# Editing a nanobody against 2-aminomuconate deaminase

A charged protein surface is awkward to grip. Its side chains are already well served by water, so a binder must repay the cost of displacing that water with well-placed polar partners and close packing. The helices and loops considered here, on bacterial 2-aminomuconate deaminase, pose this problem with a mixture of acidic, basic and aromatic residues.

Target sequence: MAPDTPSASAGTPATPSSSSAAHNSSRAPEPVGLYPHARRAGNLLFLSGVGPRQRGQKHVPGVELDEDGNILQYDFESQCHAVFQNVRYILEEAGARWEDLVDVTVFLTNMQDDFPAYNRLYAEYFATNQPCRTTVEVNRLPTPIAIELKCIAVMAG

Starting nanobody: QVQLQESGGGLVQAGGSLRLSCAASGRTYILNAMGWFRQAPGKEREFVAAVNLSDGSTYNADSVKGRFTISRDNAKNTVSLQMNSLKPEDTAVYYCAADPFGIFRARLVEYWGQGTQVTVSS

Predicted structure:
Amino acid sequence: MAPDTPSASAGTPATPSSSSAAHNSSRAPEPVGLYPHARRAGNLLFLSGVGPRQRGQKHVPGVELDEDGNILQYDFESQCHAVFQNVRYILEEAGARWEDLVDVTVFLTNMQDDFPAYNRLYAEYFATNQPCRTTVEVNRLPTPIAIELKCIAVMAG
Amino acid sequence: QVQLQESGGGLVQAGGSLRLSCAASGRTYILNAMGWFRQAPGKEREFVAAVNLSDGSTYNADSVKGRFTISRDNAKNTVSLQMNSLKPEDTAVYYCAADPFGIFRARLVEYWGQGTQVTVSS
Repeated sequence: MAPDTPSASAGTPATPSSSSAAHNSSRAPEPVGLYPHARRAGNLLFLSGVGPRQRGQKHVPGVELDEDGNILQYDFESQCHAVFQNVRYILEEAGARWEDLVDVTVFLTNMQDDFPAYNRLYAEYFATNQPCRTTVEVNRLPTPIAIELKCIAVMAG
Repeated sequence: QVQLQESGGGLVQAGGSLRLSCAASGRTYILNAMGWFRQAPGKEREFVAAVNLSDGSTYNADSVKGRFTISRDNAKNTVSLQMNSLKPEDTAVYYCAADPFGIFRARLVEYWGQGTQVTVSS
């Protein structure tokens, strides 16, 4: 007369608390390695490094390369606009807004020449949200680009 | 992702008024600004007015200051442009625009309406 033990399928066990959830945008450039565009952990959203490459295109806006793939010249402002757009695409895919950014690390490959244009454009894009900012110069980035961003956002709930 | 629909255009005599309206639908939570551009025949689109959706601040082009007022209705995801003291040079196609960044430069705006004609006759 013991009641039938219900099968585990009738009572779904609580899903283990996910420590993170991956997000991939169909509008941001394909990752060049094994990583998502972003990963959510609790109310924090961590973006992978974001460059100015456009999805489906091999070259970066405003860049000229030689036959070996070295940069002959580039339009920094075009890359800066493209990076900010790619960050936005990833935020939107994750259900976030530009206003949700709280921390931005900026990697430049030519600080001396590009910082004035970078800082002017940055001030325009981040005037209202003003995330924390770190700017550093690096010797090179994985693709022939002048700027890359690493971003963190805080999401509601 | 976001769709914009304008209404309220038409023909009006100089000195008259019109009110344009724009409703946003879809993923509207991503928007930081909404507003209006206009384009007269043979000219580039020019900024008219915008509202920041976070704090309600408004901005007008110098050519329309004191005559045009932009306002928003948060509950309906709409913005309106009250156009008073209209002049023949205000004749243009008026485009609703929405911007996830809040910069509101025509080359950077992602979402546009189809446009509504405003014609101001002498």

All structures and binding outcomes below are computed, and none is an experimental measurement. Residues are numbered sequentially along each chain, not by an antibody scheme, and edits always belong to the binder. Each mutant is made from the reference, the best design so far. Initially that is the starting nanobody, which has no reliable modelled pose.

## Ile30→Phe, Phe101→Leu, Arg105→Lys, Leu108→Ile

These edits alter one residue in CDR1 and three in CDR3, none with an established contact. Taken together, they appear to disfavor predicted binding. The mutant has no dependable pose either, so contacts offer no explanation.

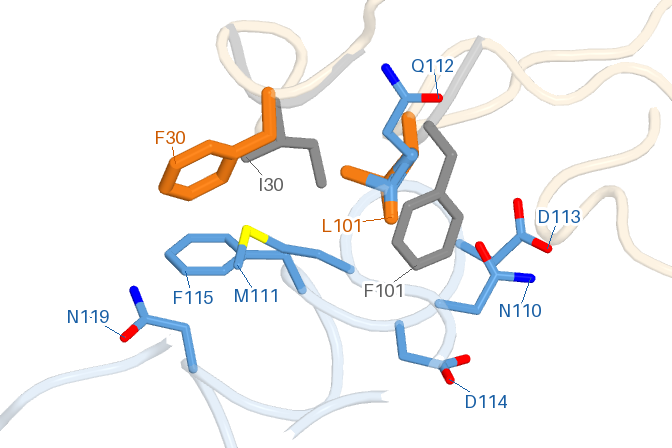
Phe101→Leu and Ile30→Phe near target Met111, Asp113 and Phe115, with the old binder overlaid on the new pose (old side chains gray, new orange, target blue). Throughout, dashed lines are the polar contacts of just the one model drawn; the discussion ignores those that don't recur across predictions.

## Arg27→Lys, Phe101→Leu, Leu108→Thr

Arg27 in CDR1, like the two CDR3 residues, has no known partner. Modeling suggests that with these edits the binder loses affinity. Its placement stays uncertain, and no single edit can be blamed.

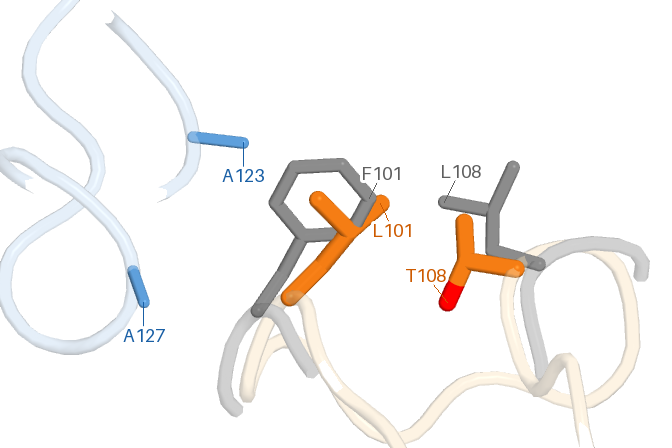
Phe101→Leu and Leu108→Thr near target Ala123 and Ala127, with the old binder overlaid on the new pose.

## Pro100→Ser

Pro100 constrains the CDR3 backbone but has no assignable contact. Introduce serine and you get a decline in predicted binding. No firm pose emerges, though a more flexible loop could be costlier to order.

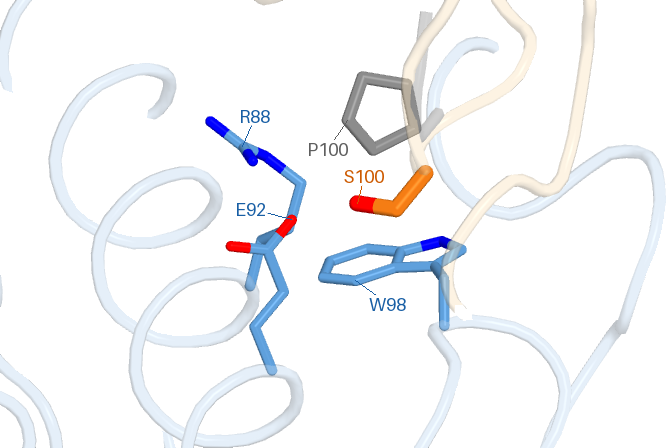
Pro100→Ser with target Arg88, Glu92 and Trp98.

## Ile103→Phe

Ile103, also without a defined partner, gives way to an aromatic ring in CDR3. The prediction is that this may make the binder less potent than the reference. With neither pose settled, the cause is unclear.

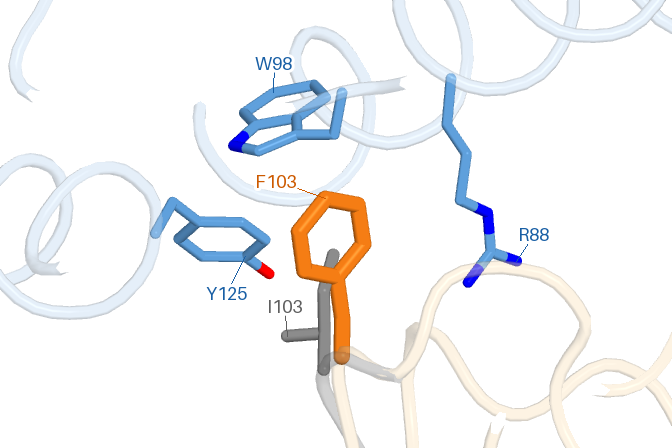
Ile103→Phe near target Arg88, Trp98 and Tyr125, with the old binder overlaid on the new pose.

## Tyr29→Arg, Ile30→Ser, Asn52→Arg, Glu110→Asp

These edits span all three CDRs, at positions with no established contacts. In the model they help binding, and the mutant becomes the reference.

A credible pose now appears. Binder Asp110 forms salt bridges with target Arg27 and Arg88 and packs against the latter, although the like charge of target Glu92 lies close. Binder Ser30 rests on that glutamate. Binder Arg29 grazes target Arg97, while binder Arg52 brushes target Glu99 and Thr128. Charge pairing plausibly helps, but the credit belongs to the group.

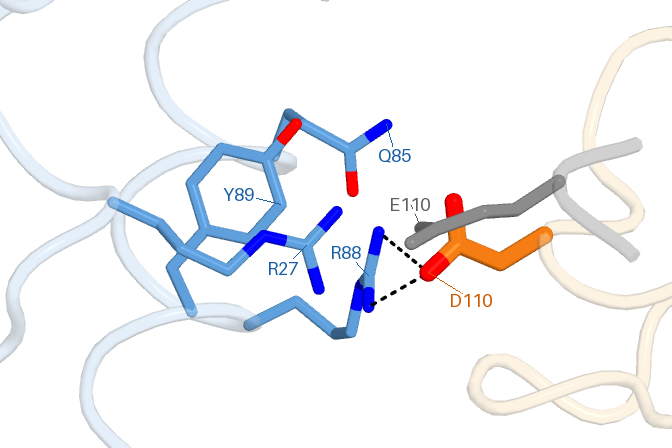
Glu110→Asp with target Arg27, Arg88 and Tyr89.

## Ser30→Arg

Ser30 lies against target Glu92. Taken on its own, the edit appears to strongly disfavor predicted binding. The pose becomes unreliable. An opposite charge is available nearby, but there may be too little room for arginine to use it.

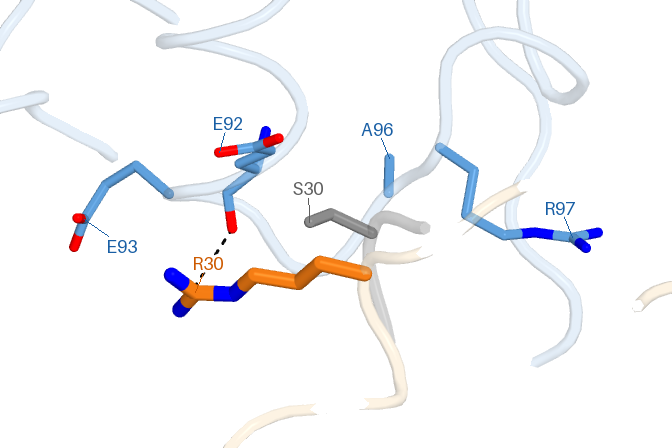
Ser30→Arg with target Glu92, Glu93, Ala96 and Arg97.

## Asn32→Thr

Asn32 in CDR1 packs against target Glu99. Modeling suggests that the binder gains affinity with this edit, which is carried forward. Threonine keeps the contact, while binder Arg105 stops packing on target Glu124. A compact, branched side chain may fit better, though the contacts alone do not explain the gain.

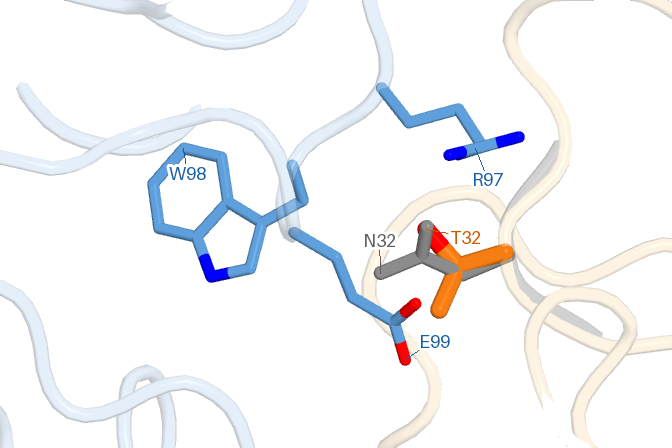
Asn32→Thr with target Arg97, Trp98 and Glu99.

## Phe101→Ile, Phe104→Met, Arg107→Glu

Phe101 touches target Phe84, Gln85, Arg88, Trp98 and Tyr125, while the other two residues have no lasting contact. Introduce all three edits and predicted binding improves, giving a new reference.

Binder Ile101 retains target Arg88, Trp98 and Tyr125, and binder Met104 and Glu107 stay unengaged. Elsewhere, binder Ser30 gains a hydrogen bond to the backbone of target Ala96, binder Pro100 meets target Glu92, and binder Leu108 leaves target Tyr125. The loops may be seating better, but no edit is isolated as the cause.

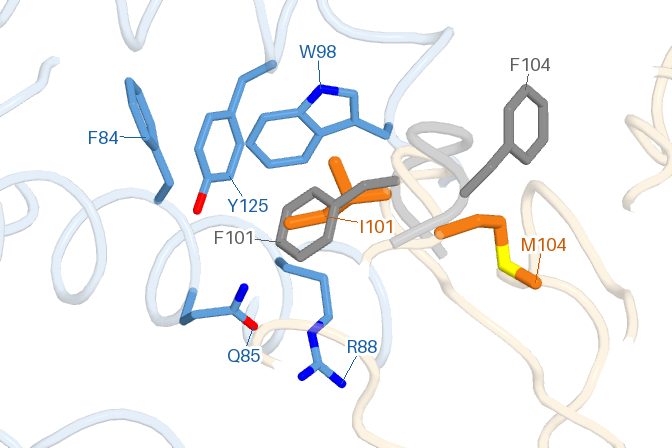
Phe101→Ile and Phe104→Met with target Phe84, Arg88, Trp98 and Tyr125.

## Val109→Ile

Val109 in CDR3 makes no steady contact with the target. According to the model, the edit may render the binder more potent, and it joins the reference. Isoleucine makes no steady contact either, and binder Asp110 loses its packing on target Arg88. Any benefit is probably indirect, perhaps through the loop's shape.

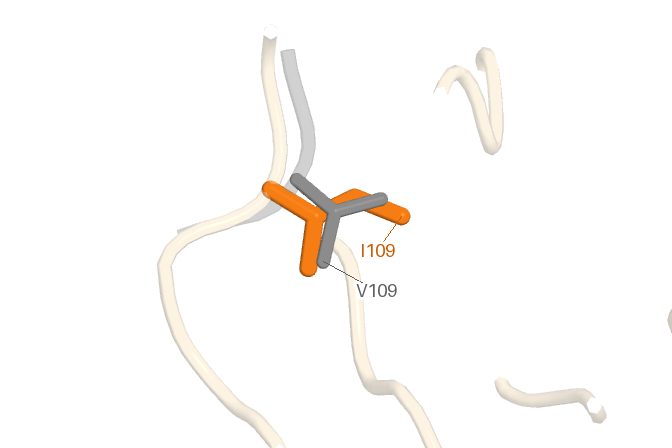
Val109→Ile, with no target residue close enough to draw.

## Arg27→Leu, Ile101→Val, Leu108→Gly, Tyr111→Leu

Binder Arg27 forms a salt bridge with target Glu93, Ile101 sits on the target's Trp98–Tyr125 patch, and Leu108 touches target His81. Binder Tyr111 hydrogen-bonds to target Arg27 and Glu92. These edits badly hurt computed binding, and no trustworthy pose remains. Removing a charge, a hydroxyl and nonpolar bulk together probably strips away too much.

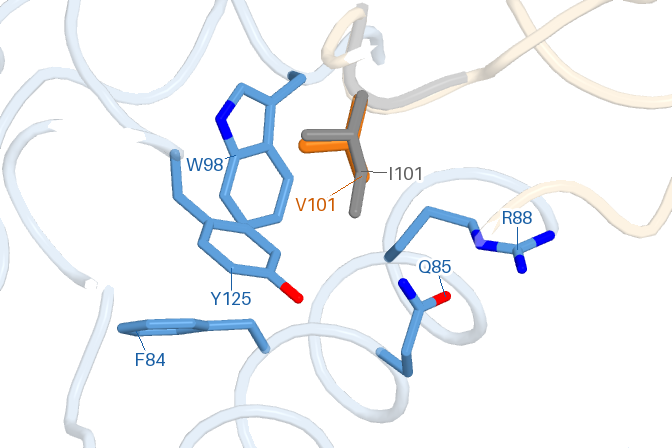
Ile101→Val near target Arg88, Trp98 and Tyr125, with the mutant overlaid on the reference pose.

## Ala33→Lys, Ile101→Leu, Arg105→Lys, Glu107→Ser

Ala33 and Glu107 lack steady contacts. Ile101 packs against target Arg88, Trp98 and Tyr125, and Arg105 now both packs and pairs with target Glu124. Together the edits appear binding-neutral in the model, so the reference stays.

Binder Leu101 keeps the same partners, Lys105 keeps the salt bridge, and Lys33 and Ser107 remain unengaged. Packing loosens at binder positions 27 and 105, but preserving the key chemistry seems sufficient.

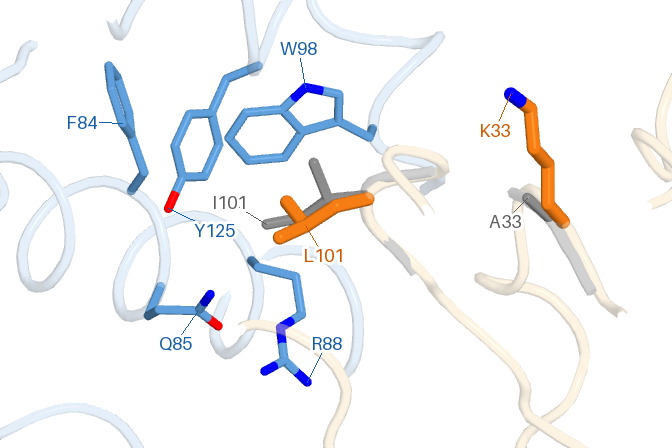
Ile101→Leu and Ala33→Lys with target Arg88, Trp98 and Tyr125.

## Thr32→Ser, Arg52→Gly, Ser54→Ala, Tyr111→Arg

Three of these residues converge on target Glu99: Thr32 by packing, Arg52 by a salt bridge and Ser54 by a hydrogen bond. Arg52 also hydrogen-bonds to target Thr128, and Tyr111 links target Arg27 and Glu92. Modeling suggests a large loss of affinity, and the pose is no longer dependable. The target's Glu99 loses its polar partners in CDR2, a likely contributor, although the edit at 111 may also matter.

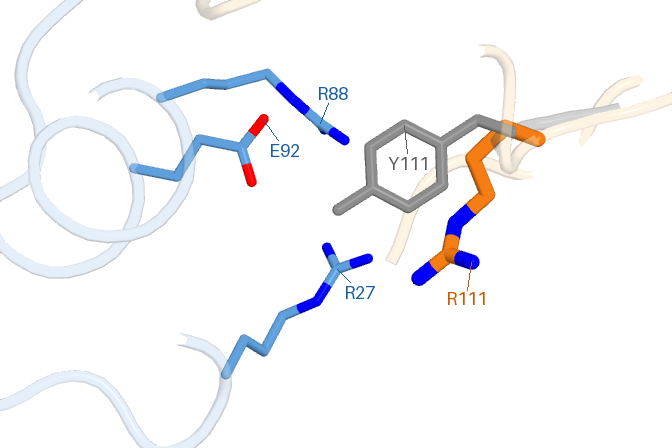
Tyr111→Arg with target Arg27, Arg88 and Glu92.

## Arg29→Thr, Ser30→Tyr, Thr32→Met

In CDR1, Arg29 skims target Gly95 and Arg97, Ser30 engages target Glu92 and Ala96, and Thr32 meets target Glu99. Introduce these edits and predicted binding falls steeply. The binder cannot be placed reliably, perhaps because larger side chains at 30 and 32 crowd the target's surface.

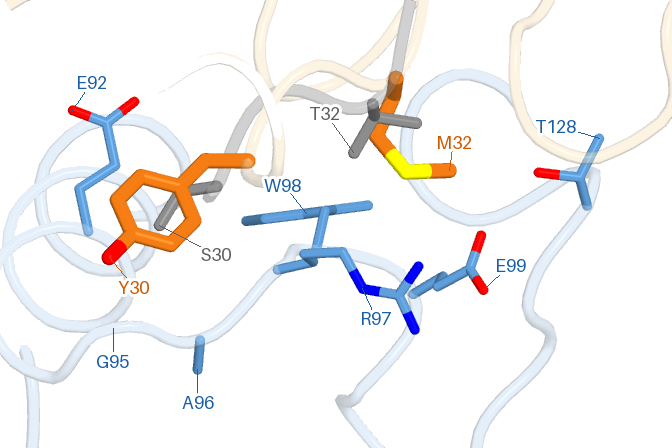
Ser30→Tyr and Thr32→Met with target Glu92, Ala96, Arg97 and Glu99.

## Pro100→Gln

Pro100 now nestles against target Arg88 and Glu92. Glutamine is predicted to leave the binder far less potent, with no convincing pose. As with serine earlier, losing the ring may sacrifice both loop rigidity and a snug fit.

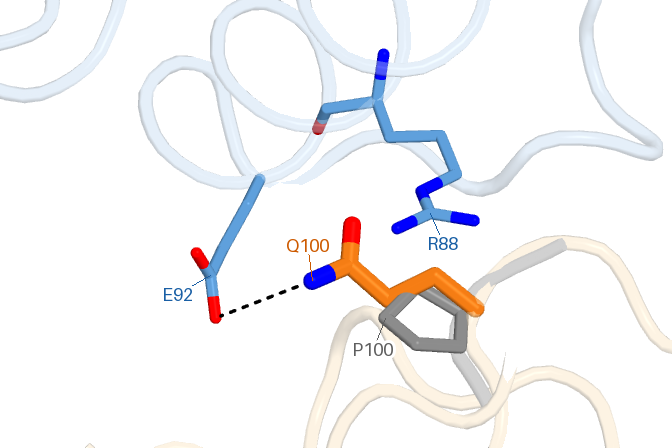
Pro100→Gln with target Arg88 and Glu92.

## Thr32→Arg

Thr32 packs against target Glu99. Evaluated in the model, this edit severely hurts binding, and the pose becomes uncertain. Fit seems to outweigh charge here, and the glutamate already pairs with binder Arg52.

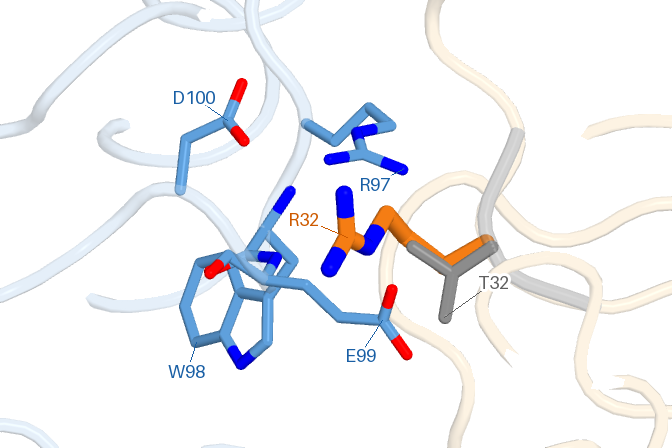
Thr32→Arg near target Arg97, Glu99 and Asp100, with the mutant overlaid on the reference pose.

## Asp110→Thr

Asp110 bridges target Arg27 and Arg88. Taken on its own, the edit appears highly unfavorable for predicted binding.

Threonine still packs against and hydrogen-bonds to target Arg88, but both salt bridges vanish. Binder Ser30 loses its hydrogen bond, and binder Arg27 and Arg105 lose packing. A neutral hydroxyl seems unable to replace a carboxylate between two positive charges.

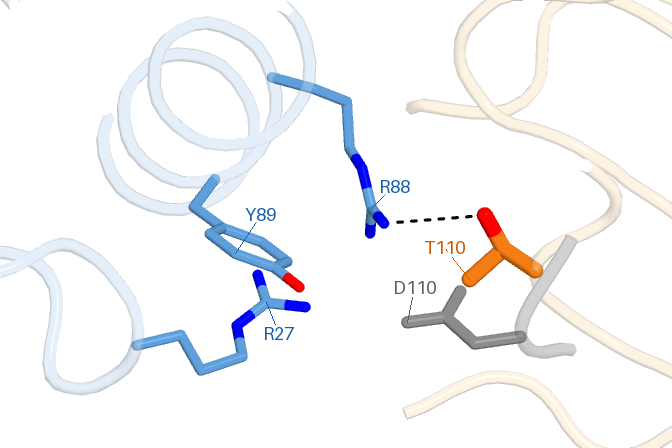
Asp110→Thr with target Arg27, Arg88 and Tyr89.

## Ser30→Ile, Thr32→Ser, Leu53→Trp, Ile101→Phe

Ser30 contacts target Glu92 and Ala96, Thr32 touches target Glu99, and Ile101 occupies the aromatic patch. Leu53 in CDR2 has no steady partner. Modeling suggests that the binder loses much of its affinity.

Binder Phe101 adds target Phe84 and Gln85, binder Leu108 regains target Tyr125, and binder Trp53 stays unengaged. However, binder Ile30 lacks the hydrogen bond to target Ala96, and binder Ser32 only grazes target Glu99. Binder Arg27 loses target Glu93, and binder Pro100 leaves target Glu92. The extra nonpolar contact apparently cannot offset these losses.

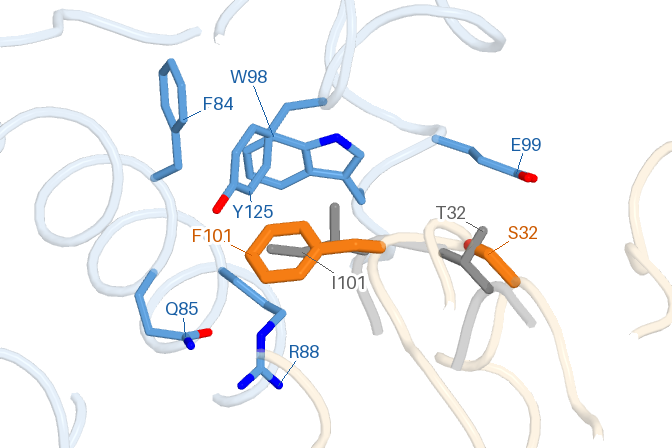
Ile101→Phe and Thr32→Ser with target Phe84, Trp98, Glu99 and Tyr125.

## Arg52→Phe, Ser54→Gln, Leu108→Ala

Arg52 and Ser54 hold target Glu99, with Arg52 also reaching target Thr128, while Leu108 rests on target His81. Introduce these edits and you get a sharp decline in predicted binding, with no reliable pose. Phenylalanine cannot supply the salt bridge, a plausible cause, though the other edits may share responsibility.

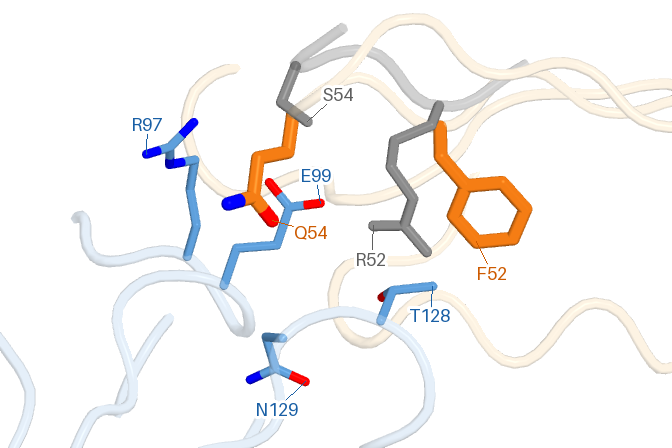
Arg52→Phe and Ser54→Gln near target Glu99 and Thr128, with the mutant overlaid on the reference pose.

## What the target wants from a binder

The best design is the reference reached with Val109→Ile. It also carries Tyr29→Arg, Ile30→Ser, Asn32→Thr, Asn52→Arg, Phe101→Ile, Phe104→Met, Arg107→Glu and Glu110→Asp. Its modelled interface is confident, and it is predicted to bind far better than the start.

Final sequence: QVQLQESGGGLVQAGGSLRLSCAASGRTRSLTAMGWFRQAPGKEREFVAAVRLSDGSTYNADSVKGRFTISRDNAKNTVSLQMNSLKPEDTAVYYCAADPIGIMRAELIDYWGQGTQVTVSS

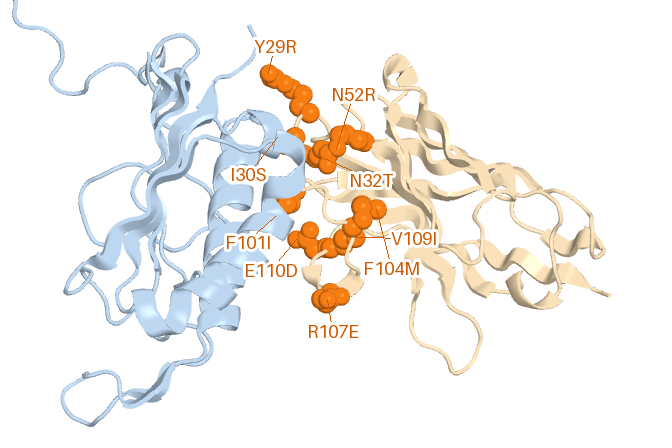
The final complex, with the target pale blue, the binder pale orange and side chains that differ from the start shown as orange spheres.

The predictions favor matched charges around a nonpolar center. Binder Asp110, the charge best supported by a single edit, pairs with target Arg27 and Arg88. Positive side chains at binder positions 27, 52 and 105 meet target Glu93, Glu99 and Glu124, respectively. Hydroxyls on binder Ser54 and Tyr111 add hydrogen bonds to target Glu99 and to target Arg27 and Glu92.

At the center, the predictions favor proline at binder position 100 and isoleucine or leucine at 101, against target Arg88, Trp98 and Tyr125. Binder Ile103 packs on target Glu124 and Tyr125, binder Leu108 covers target His81, and isoleucine at 109 seems to help indirectly. In CDR1, compact Ser30 and Thr32 fare best.

The models argue against long side chains at binder positions 30 and 32, even with an acid nearby, and against replacing Pro100 or neutralizing Asp110. Stripping the polar partners from target Glu99 also looks risky, though that evidence comes only from combined edits.